Designing a minibinder against ketopantoate reductase

The target is bacterial ketopantoate reductase, an enzyme of pantothenate biosynthesis. The site is a largely hydrophobic helical surface bordered by loops and strands that bear charged residues.

Target sequence: MKLLIYGAGTIGTAYGWLVSCNNEVDFYGKSDTEKEITISYKDLRKRSTMYQTMKFERRIITHIEDHYDAIIVAVNRFQLCSVLPHLKELKNKTKYFVFMQNNWNIKNEIDPYLSQDDYLIAFPSSIGGGRDEKGLHIIIFDEATRLGGSSIYLPHFSSLLQNSSINITVDKNIFEWLKVHYLQQAITAGVIAEYGSFENVITNPNAIKKMVLAFREGIQVCRLLGVRTYRIFPAYLFNLPVFLIARILQKIFSEQNTLDMIINHMKKGYSEWVVGYREVLNAGRSLGLPMSVWGSYEKYIDLT

Starting minibinder, 79 residues: SRRFRIEVEVPDDDDDDGRRRRRTLDIDEGQSSFEVLFMLLVLYYLAGGSDDAFARIVRALLEAGNDFLLERFLRFARN

Predicted structure:
């Protein structure tokens, strides 16, 4: 199949790389976009404990003149609104679009430009990592890429990923799942702003308990927005006693590889997560929720 | 990940005569490893951290061939 990666960042390059052995893959970019990139990766699908390195040649195009089986939209989530008019113009050059962003209101952002039949959502759970001057540094997880949307091409994209050994899961209610998943990212900005690091949080029982209580407020925001939180992880577990949830989070986050992954992700995503934090806070207040615990982080975000 | 089922005995919160109830956790391929680990730890703690619950969870993970979850569960359940 012939694919266009719209956005040559970490996620777009990683997925384009993974599917490139079975598909023809083009990357949309400027003429100075780096063609050769070094990929340093750990493949947990193969239970590898060692990083491997390879060089990947990206076919960079500066003009979209060909027809594609799919256009994978992997731009930064803050760029989504600015590129959507151009994606609308490309409707006749692809069978469908695949959006890989996690924006709080992603459906409301896309729908003015494309019909629901024109696109899928793919949450990139299978890939973690970042990019620096040395190239891509990624972990390929055994976790499924989560697929959703109303397009008839969902089975086509599912098969494309599976043929490249990418696990998939289909979520009939992906937009509800995205709102709940967004809370995990959004709350982290507040937690880091107050306590300085996740390491400081996991050694402080009161900090973890506060985070659990704040997360419950975020779940209530989602519930008032019509999300069926009782069937979405982790929201359905937060009816359990606070001390139990806090204890489990402490154990899970104290594992050094998990902690290191969180710390590295935060270094590159903090400003994005601050925007998410404020989006949830503002939504809750607009719905008439006091957001007392979630909102108590705000003064620390203002100081940083 | 493959579908599998885990069944453990947990204390009953009802005003029954203190009888234990069986709780079942169904795992499917759509759940992330983090999600499943979290649920296994919840199940283990609801069962009072008993040797029976530990053995049942470990056996189910061994039968499923899920070395990642097994390693994490062994580490976190009784650290």
């Amino acid at each position: 199949m012939k694919l266009l990666i719209y956005g040559a960042g970490t996620i777009g390059t990683a997925y384009g790389w993974l599917v490139s052995c079975n598909n023809e893959v083009d990357f949309y970019g400027k003429s100075d976009t780096e063609k050769e990139i070094t990929i340093s990766y750990k493949d947990l699908r193969k239970r590898s404990t060692m990083y491997q390195t390879m060089k990947f040649e990206r076919r960079i195009i500066t003009h979209i003149e060909d027809h594609y089986d799919a256009i994978i939209v992997a731009v930064n989530r803050f760029q989504l609104c600015s590129v959507l008019p151009h994606l609308k113009e490309l409707k006749n050059k692809t069978k469908y679009f695949v959006f890989m962003q996690n924006n709080w209101n992603i459906k409301n952002e896309i729908d003015p430009y494309l019909s629901q039949d024109d696109y899928l959502i793919a949450f990139p759970s299978s890939i973690g990592g970042g990019r620096d001057e040395k190239g891509l540094h990624i972990i390929i997880f055994d976790e499924a890429t989560r697929l959703g949307g109303s397009s008839i091409y969902l089975p086509h994209f599912s098969s494309l990923l599976q043929n490249s050994s990418i696990n998939i899961t289909v979520d009939k209610n992906i937009f509800e799942w995205l709102k709940v998943h967004y809370l995990q990212q959004a709350i982290t900005a507040g937690v880091i702003a107050e306590y300085g690091s996740f390491e400081n949080v996991i050694t402080n029982p009161n900090a973890i308990k506060k985070m659990v209580l704040a997360f419950r407020e975020g779940i209530q925001v989602c519930r008032l927005l019509g999300v069926r939180t009782y069937r979405i992880f982790p929201a359905y577990l937060f009816n359990l006693p606070v001390f139990l949830i806090a204890r489990i989070l402490q154990k899970i986050f104290s594992e050094q590889n998990t902690l290191d992954m969180i710390i590295n992700h935060m270094k590159k995503g903090y400003s994005e997560w601050v925007v998410g934090y404020r989006e949830v806070l503002n939504a809750g207040r607009s719905l008439g929720l006091p957001m007392s615990v979630w909102g108590s982080y705000e003064k620390y975000i203002d100081l940083t | 990940s493959r579908r599998f089922r885990i069944e453990v005995e947990v204390p009953d919160d009802d005003d029954d005569d203190g009888r234990r109830r069986r709780r079942t956790l169904d795992i499917d391929e759509g759940q992330s490893s983090f999600e499943v680990l979290f649920m296994l730890l919840v199940l283990y703690y609801l069962a009072g951290g008993s040797d029976d619950a530990f053995a049942r969870i470990v056996r189910a993970l061994l039968e499923a061939g899920n070395d990642f979850l097994l390693e994490r569960f062994l580490r976190f359940a009784r650290n």

None of these binders has been made or assayed, and all structures and outcomes are computed. Each variant is built on the running best and compared with it, beginning with the starting design, which has no reliable bound position. Substitutions are always in the binder. L44, R47 and all residues numbered above 79 belong to the target.

Problem 1. What do M39H in helix 1 and V58E in helix 2 do?

Solution. Predicted affinity rises, and both are kept. The binder now adopts a defined position, with H39 against target F233, Y236 and L237 and hydrogen-bonded to Y236. Histidine's flat, polar ring suits both roles. E58 makes no lasting contact, so H39 is the likelier cause, though neither is tested alone.

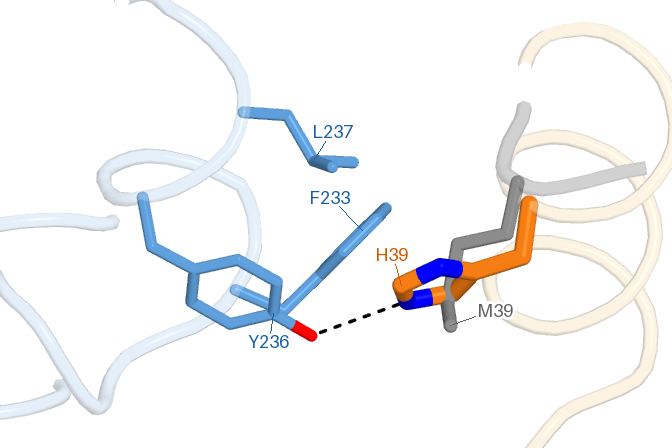
M39H beside target F233, Y236 and L237, with the old side chain gray, the new one orange and target residues blue. Throughout, dashed lines are the polar contacts of just the one model drawn; some don't hold up in repeat predictions, and the text doesn't count them.

Problem 2. How does the binder fare with S32D in a loop and E35L and F38D in helix 1?

Solution. The set is predicted to be severely damaging and is discarded. Previously S32 hydrogen-bonds to target E143, E35 rests on F233, and F38 sits among F233, L237, I245, I248, L249 and I252. The variant cannot be placed reliably, plausibly because burying aspartate in that hydrophobic patch is costly.

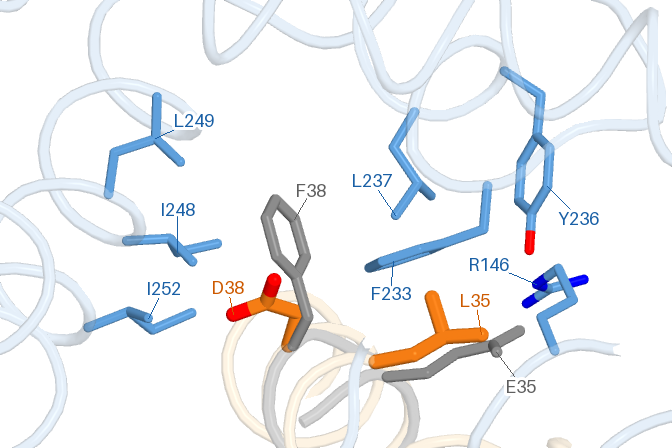
F38D and E35L laid onto the earlier pose, near target F233, L237, I248 and I252.

Problem 3. What follows from S33T, F34L and L41Y in helix 1, with D67S in helix 3?

Solution. They are predicted to be tolerated, without gain, and the running best stands. L34 and Y41 retain their predecessors' hydrophobic partners, and position 33 hydrogen-bonds to target E143 in place of D142. The salt bridge from D67 to target R47 disappears, while binder E35 gains a bond to Y236, so gains and losses may cancel.

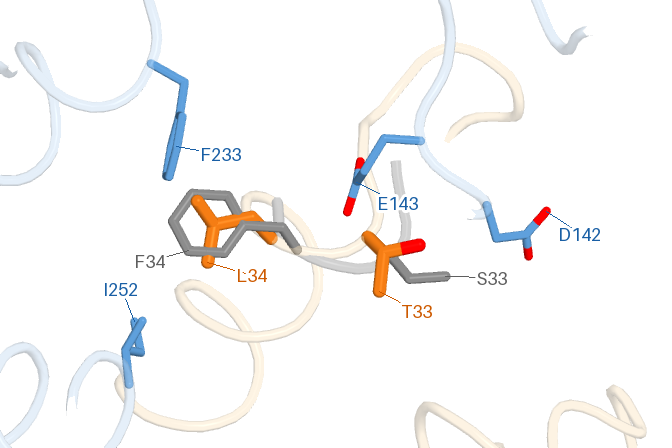
F34L and S33T with target D142, E143, F233 and I252.

Problem 4. What does F76I in helix 3 do alone?

Solution. The variant is expected to be a stronger binder and becomes the running best. F76 lies against target E255 and bonds through its backbone to K251, whereas I76 packs against K251. Isoleucine may fit lysine's hydrocarbon stem better, outweighing a lost hydrogen bond from binder Y45 to K251.

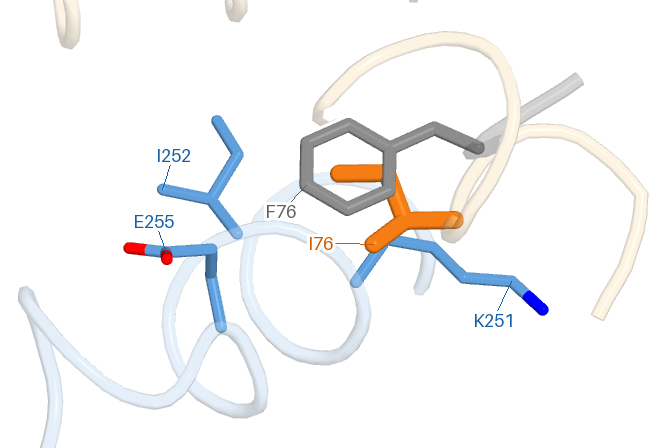
F76I with target K251, I252 and E255.

Problem 5. How do L41M in helix 1 and L62R in helix 2 affect binding?

Solution. The pair is predicted to be advantageous and is carried forward. Position 41 keeps target I248 and trades I252 for K251, while binder F34 gains F253. R62 has no persistent contact. Flexible methionine may let the helix settle differently, but its effect is not isolated.

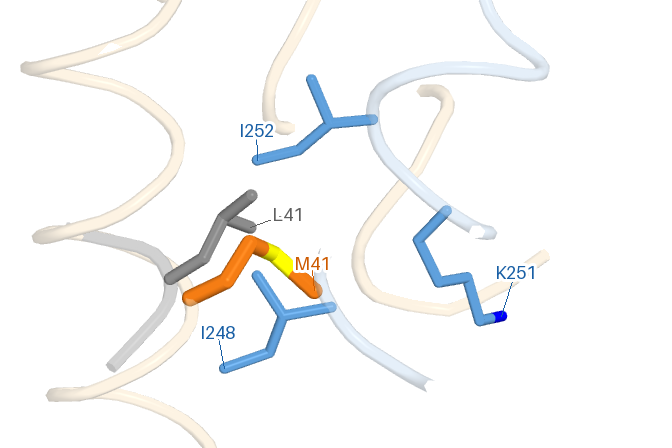
L41M with target I248, K251 and I252.

Problem 6. What happens with E29A and Q31A in the loop, plus R72Q and R75N in helix 3?

Solution. Predicted affinity rises, and all four are kept. The salt bridges from both arginines to target E255 go, but N75 hydrogen-bonds to E255 and Q72 retains a bond to T258. The loop positions have little contact before or after. These contacts do not explain the gain.

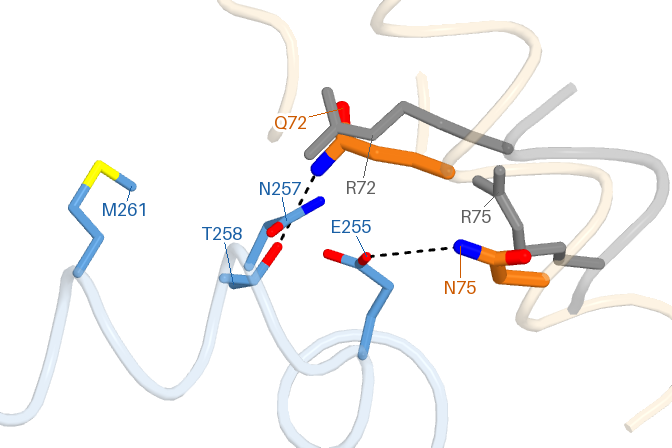
R72Q and R75N with target E255, N257 and T258.

Problem 7. What is the effect of D28S in strand 2, with F34L and L46D in helix 1?

Solution. This variant is expected to be a weaker binder and is dropped. L34 holds target F233 and I252 but loses L249 and F253, D46 brings a charge near L244, and S28 gives up a faint contact with T169. Since F34L also appears in a tolerated variant, it cannot simply take the blame.

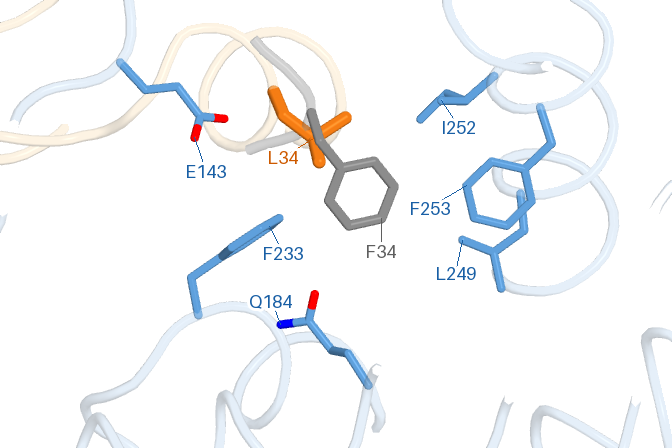
F34L with target F233, L249, I252 and F253.

Problem 8. How does V42A in helix 1 fare?

Solution. Predicted affinity is essentially unchanged, and V42 stays. Valine packs against target L240 and I248, which alanine only grazes, suggesting that this packing contributes little.

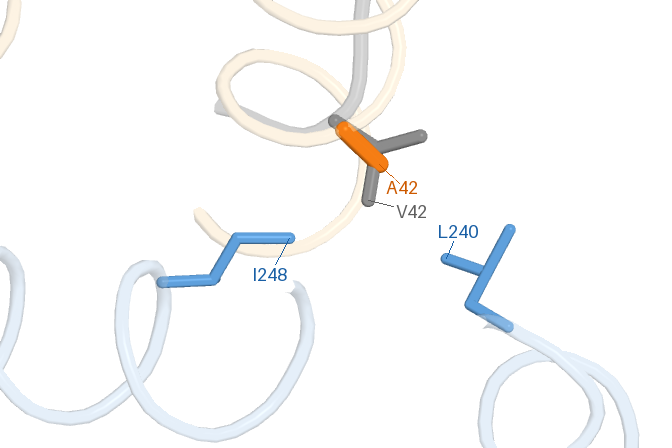
V42A with target L240 and I248.

Problem 9. What do G30D in the loop and Q72R in helix 3 do?

Solution. Predicted affinity falls, so neither is kept. Position 72 bonds to target T258 either way, but position 30 loses its backbone hydrogen bond with A144, and binder F34 and F38 lose some packing. Glycine may permit a loop shape that aspartate disfavors.

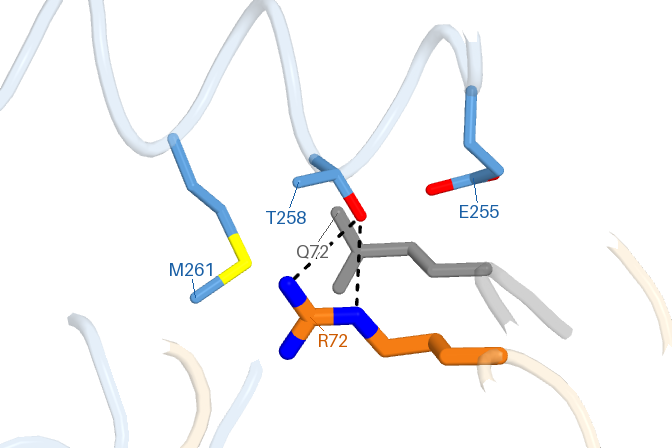
Q72R with target E255, T258 and M261.

Problem 10. What does N75R in helix 3 do alone?

Solution. It is predicted to be tolerated but no better, and N75 remains. A hydrogen bond to target E255 becomes a salt bridge, whose extra attraction may be offset by the cost of shedding water.

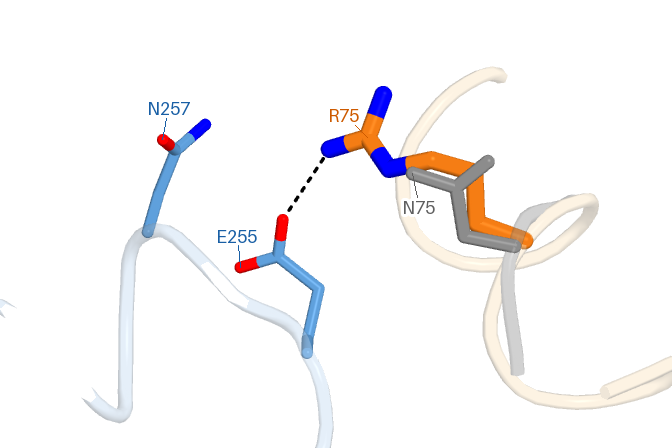
N75R with target E255 and N257.

Problem 11. What comes of V42P and L46E in helix 1, with F68L in helix 3?

Solution. Predicted affinity falls steeply, and the variant is rejected. L68 packs against target N257 and E46 has no stable partner. Position 42 loses L240, binder M41 loses I248, and binder Y45 loses L244 and R247. Because alanine is tolerated at 42, helix distortion by proline is a likelier cause than the missing valine.

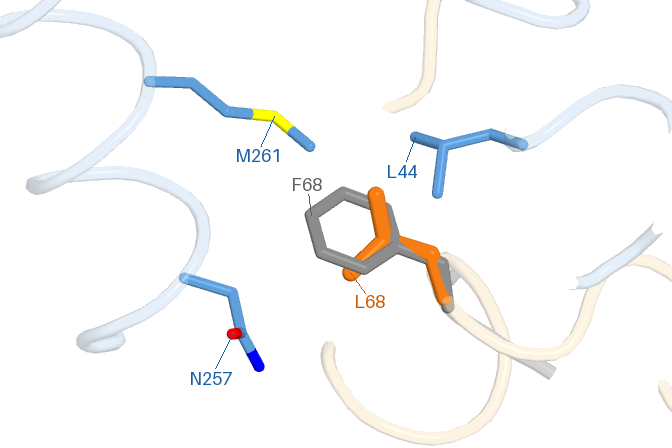
F68L with target L44, N257 and M261.

Problem 12. How does the binder respond to A31L in the loop and I76E in helix 3?

Solution. It is expected to be a far weaker binder, and both are discarded. Beforehand, A31 merely brushes target E143, while I76 lies against K251, I252 and E255. Afterward no dependable pose emerges. Glutamate may spoil that packing and repel E255, though L31 could contribute.

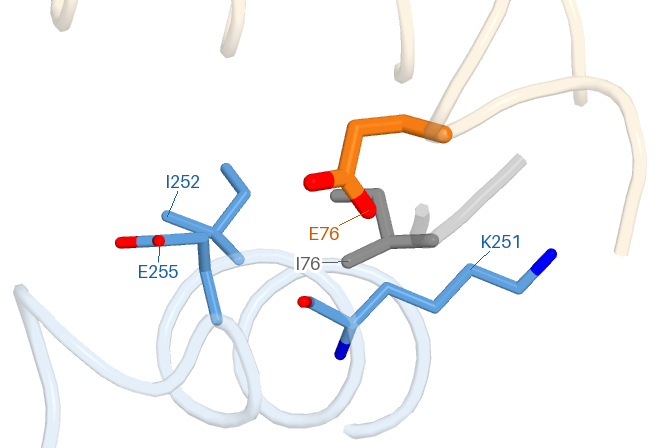
I76E with target K251, I252 and E255.

Problem 13. What follows from F34Y in helix 1 and N79Y at the C-terminus?

Solution. The pair is predicted to be damaging and is not kept. Position 79 retains its backbone bond to target K251. Y34 leaves F233, L249 and F253 for E143 and T258, hydrogen-bonding to the latter. Its hydroxyl may draw the ring out of the hydrophobic patch.

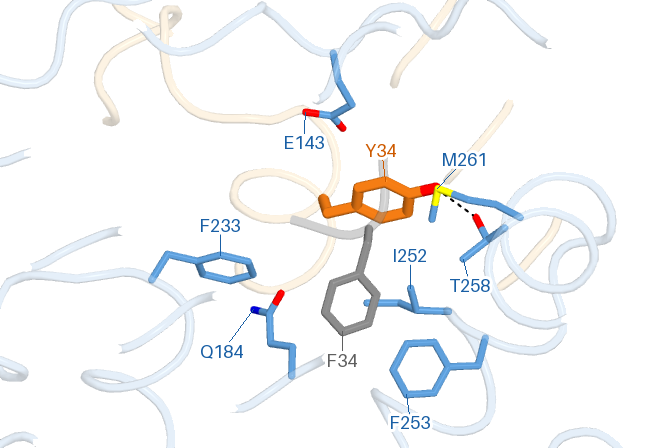
F34Y with target E143, F233, I252, F253 and T258.

Problem 14. What happens with G30E and A31P in the loop, plus F38W and M41S in helix 1?

Solution. Predicted affinity falls sharply, and the running best stands. Originally G30 bonds to target A144, F38 fills the hydrophobic patch, and M41 meets I248 and K251. The variant has no credible placement. Tryptophan may be too bulky, serine too small or the loop too constrained, and these causes cannot be separated.

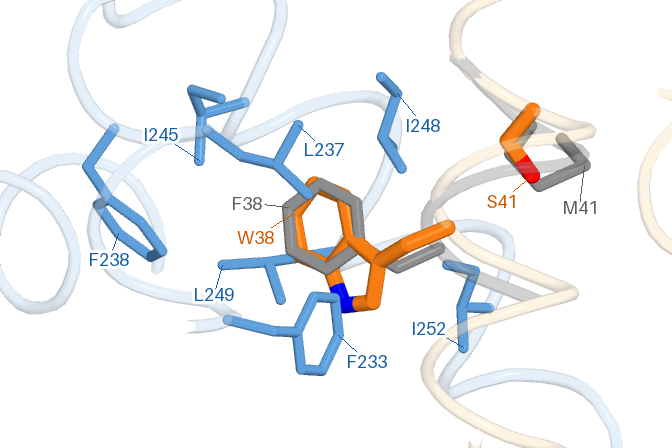
F38W and M41S with target F233, L237, I248, L249 and I252.

Problem 15. What do E35D in helix 1 and N75Y in helix 3 do?

Solution. They are predicted to be highly damaging and are dropped. D35 still touches target F233, while Y75 replaces a hydrogen bond to E255 with packing. Such modest changes do not account for so large a loss.

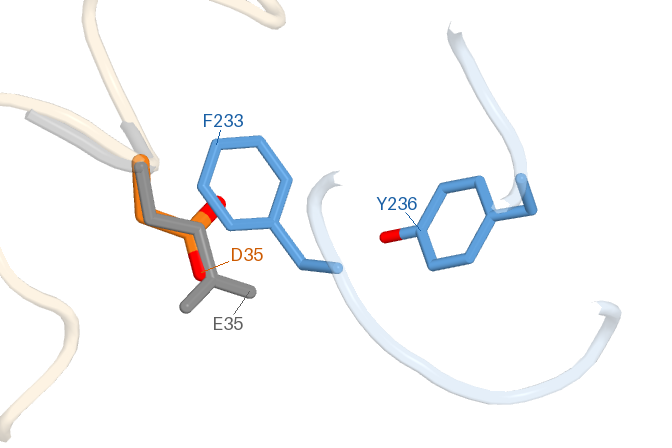
E35D with target F233 and Y236.

Problem 16. How do F4L in strand 1, M41L in helix 1 and Q72R in helix 3 fare?

Solution. The variant is expected to be a stronger binder and becomes the running best. L41 returns from target K251 to I252, R72 exchanges a bond to T258 for a salt bridge with E255, and L4 stays off the interface. Binder G30 loses its bond with A144, but S32 and S33 gain bonds to E143 and A31 meets T169. Both reversions undo parts of earlier gains, so their value may depend on context.

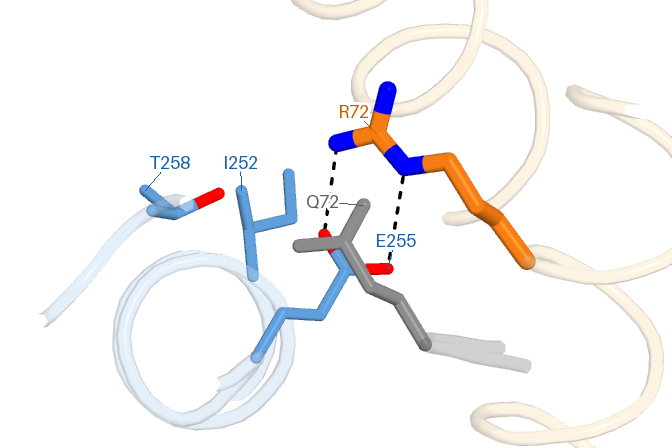
Q72R with target I252, E255 and T258.

Problem 17. What does D67E in helix 3 do alone?

Solution. Predicted affinity holds level, and D67 stays. Aspartate forms a salt bridge with target R47, which the longer glutamate scarcely contacts. As with the D67S variant, the bridge appears dispensable.

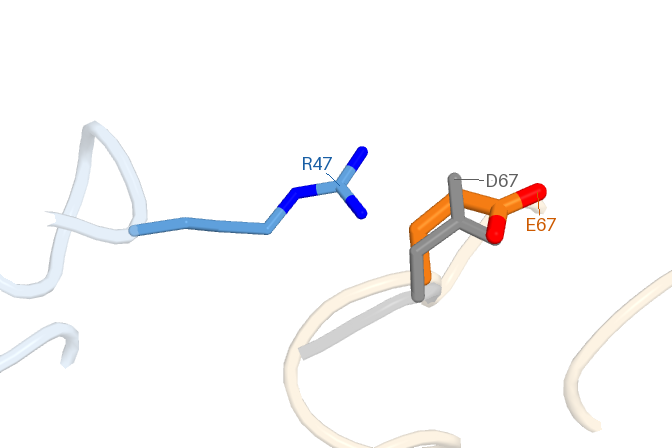
D67E with target R47.

The overall best is the variant from Problem 16, with a confidently modelled interface and far better predicted binding than the start. It carries F4L, E29A, Q31A, M39H, V58E, L62R, R75N and F76I.

Final sequence: SRRLRIEVEVPDDDDDDGRRRRRTLDIDAGASSFEVLFHLLVLYYLAGGSDDAFARIERALREAGNDFLLERFLNIARN

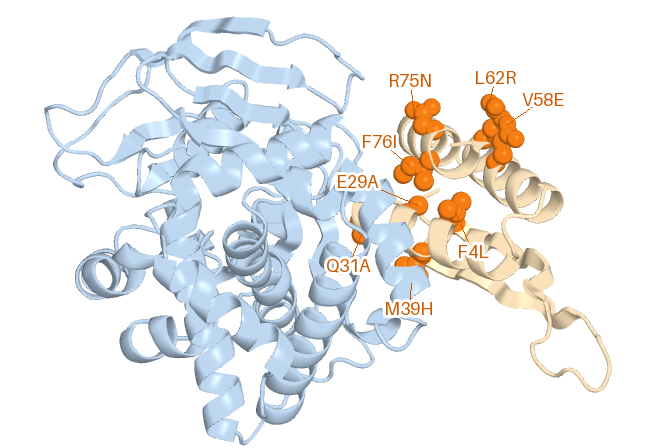
The final complex, with the target pale blue, the binder pale orange and side chains that differ from the start as orange spheres.

The predictions favor a binder whose helix 1 covers the target's hydrophobic patch around F233, L237, I248 and I252. That means phenylalanine at 34 and 38, leucine or methionine at 41, and histidine at 39 to hydrogen-bond with Y236. In helix 3 they favor isoleucine at 76 against K251, the only gain traced to a single substitution, and polar side chains at 72 and 75 near E255. Binder residues 31 to 34 supply hydrogen bonds to target D142 through A144.

Valine's bulk at 42 and salt bridges from 67 or 75 appear optional. The substitutions to avoid, each seen only in combination, are acidic residues at 30, 38, 46 or 76, tyrosine at 34, tryptophan at 38, proline at 42, and E35D paired with N75Y.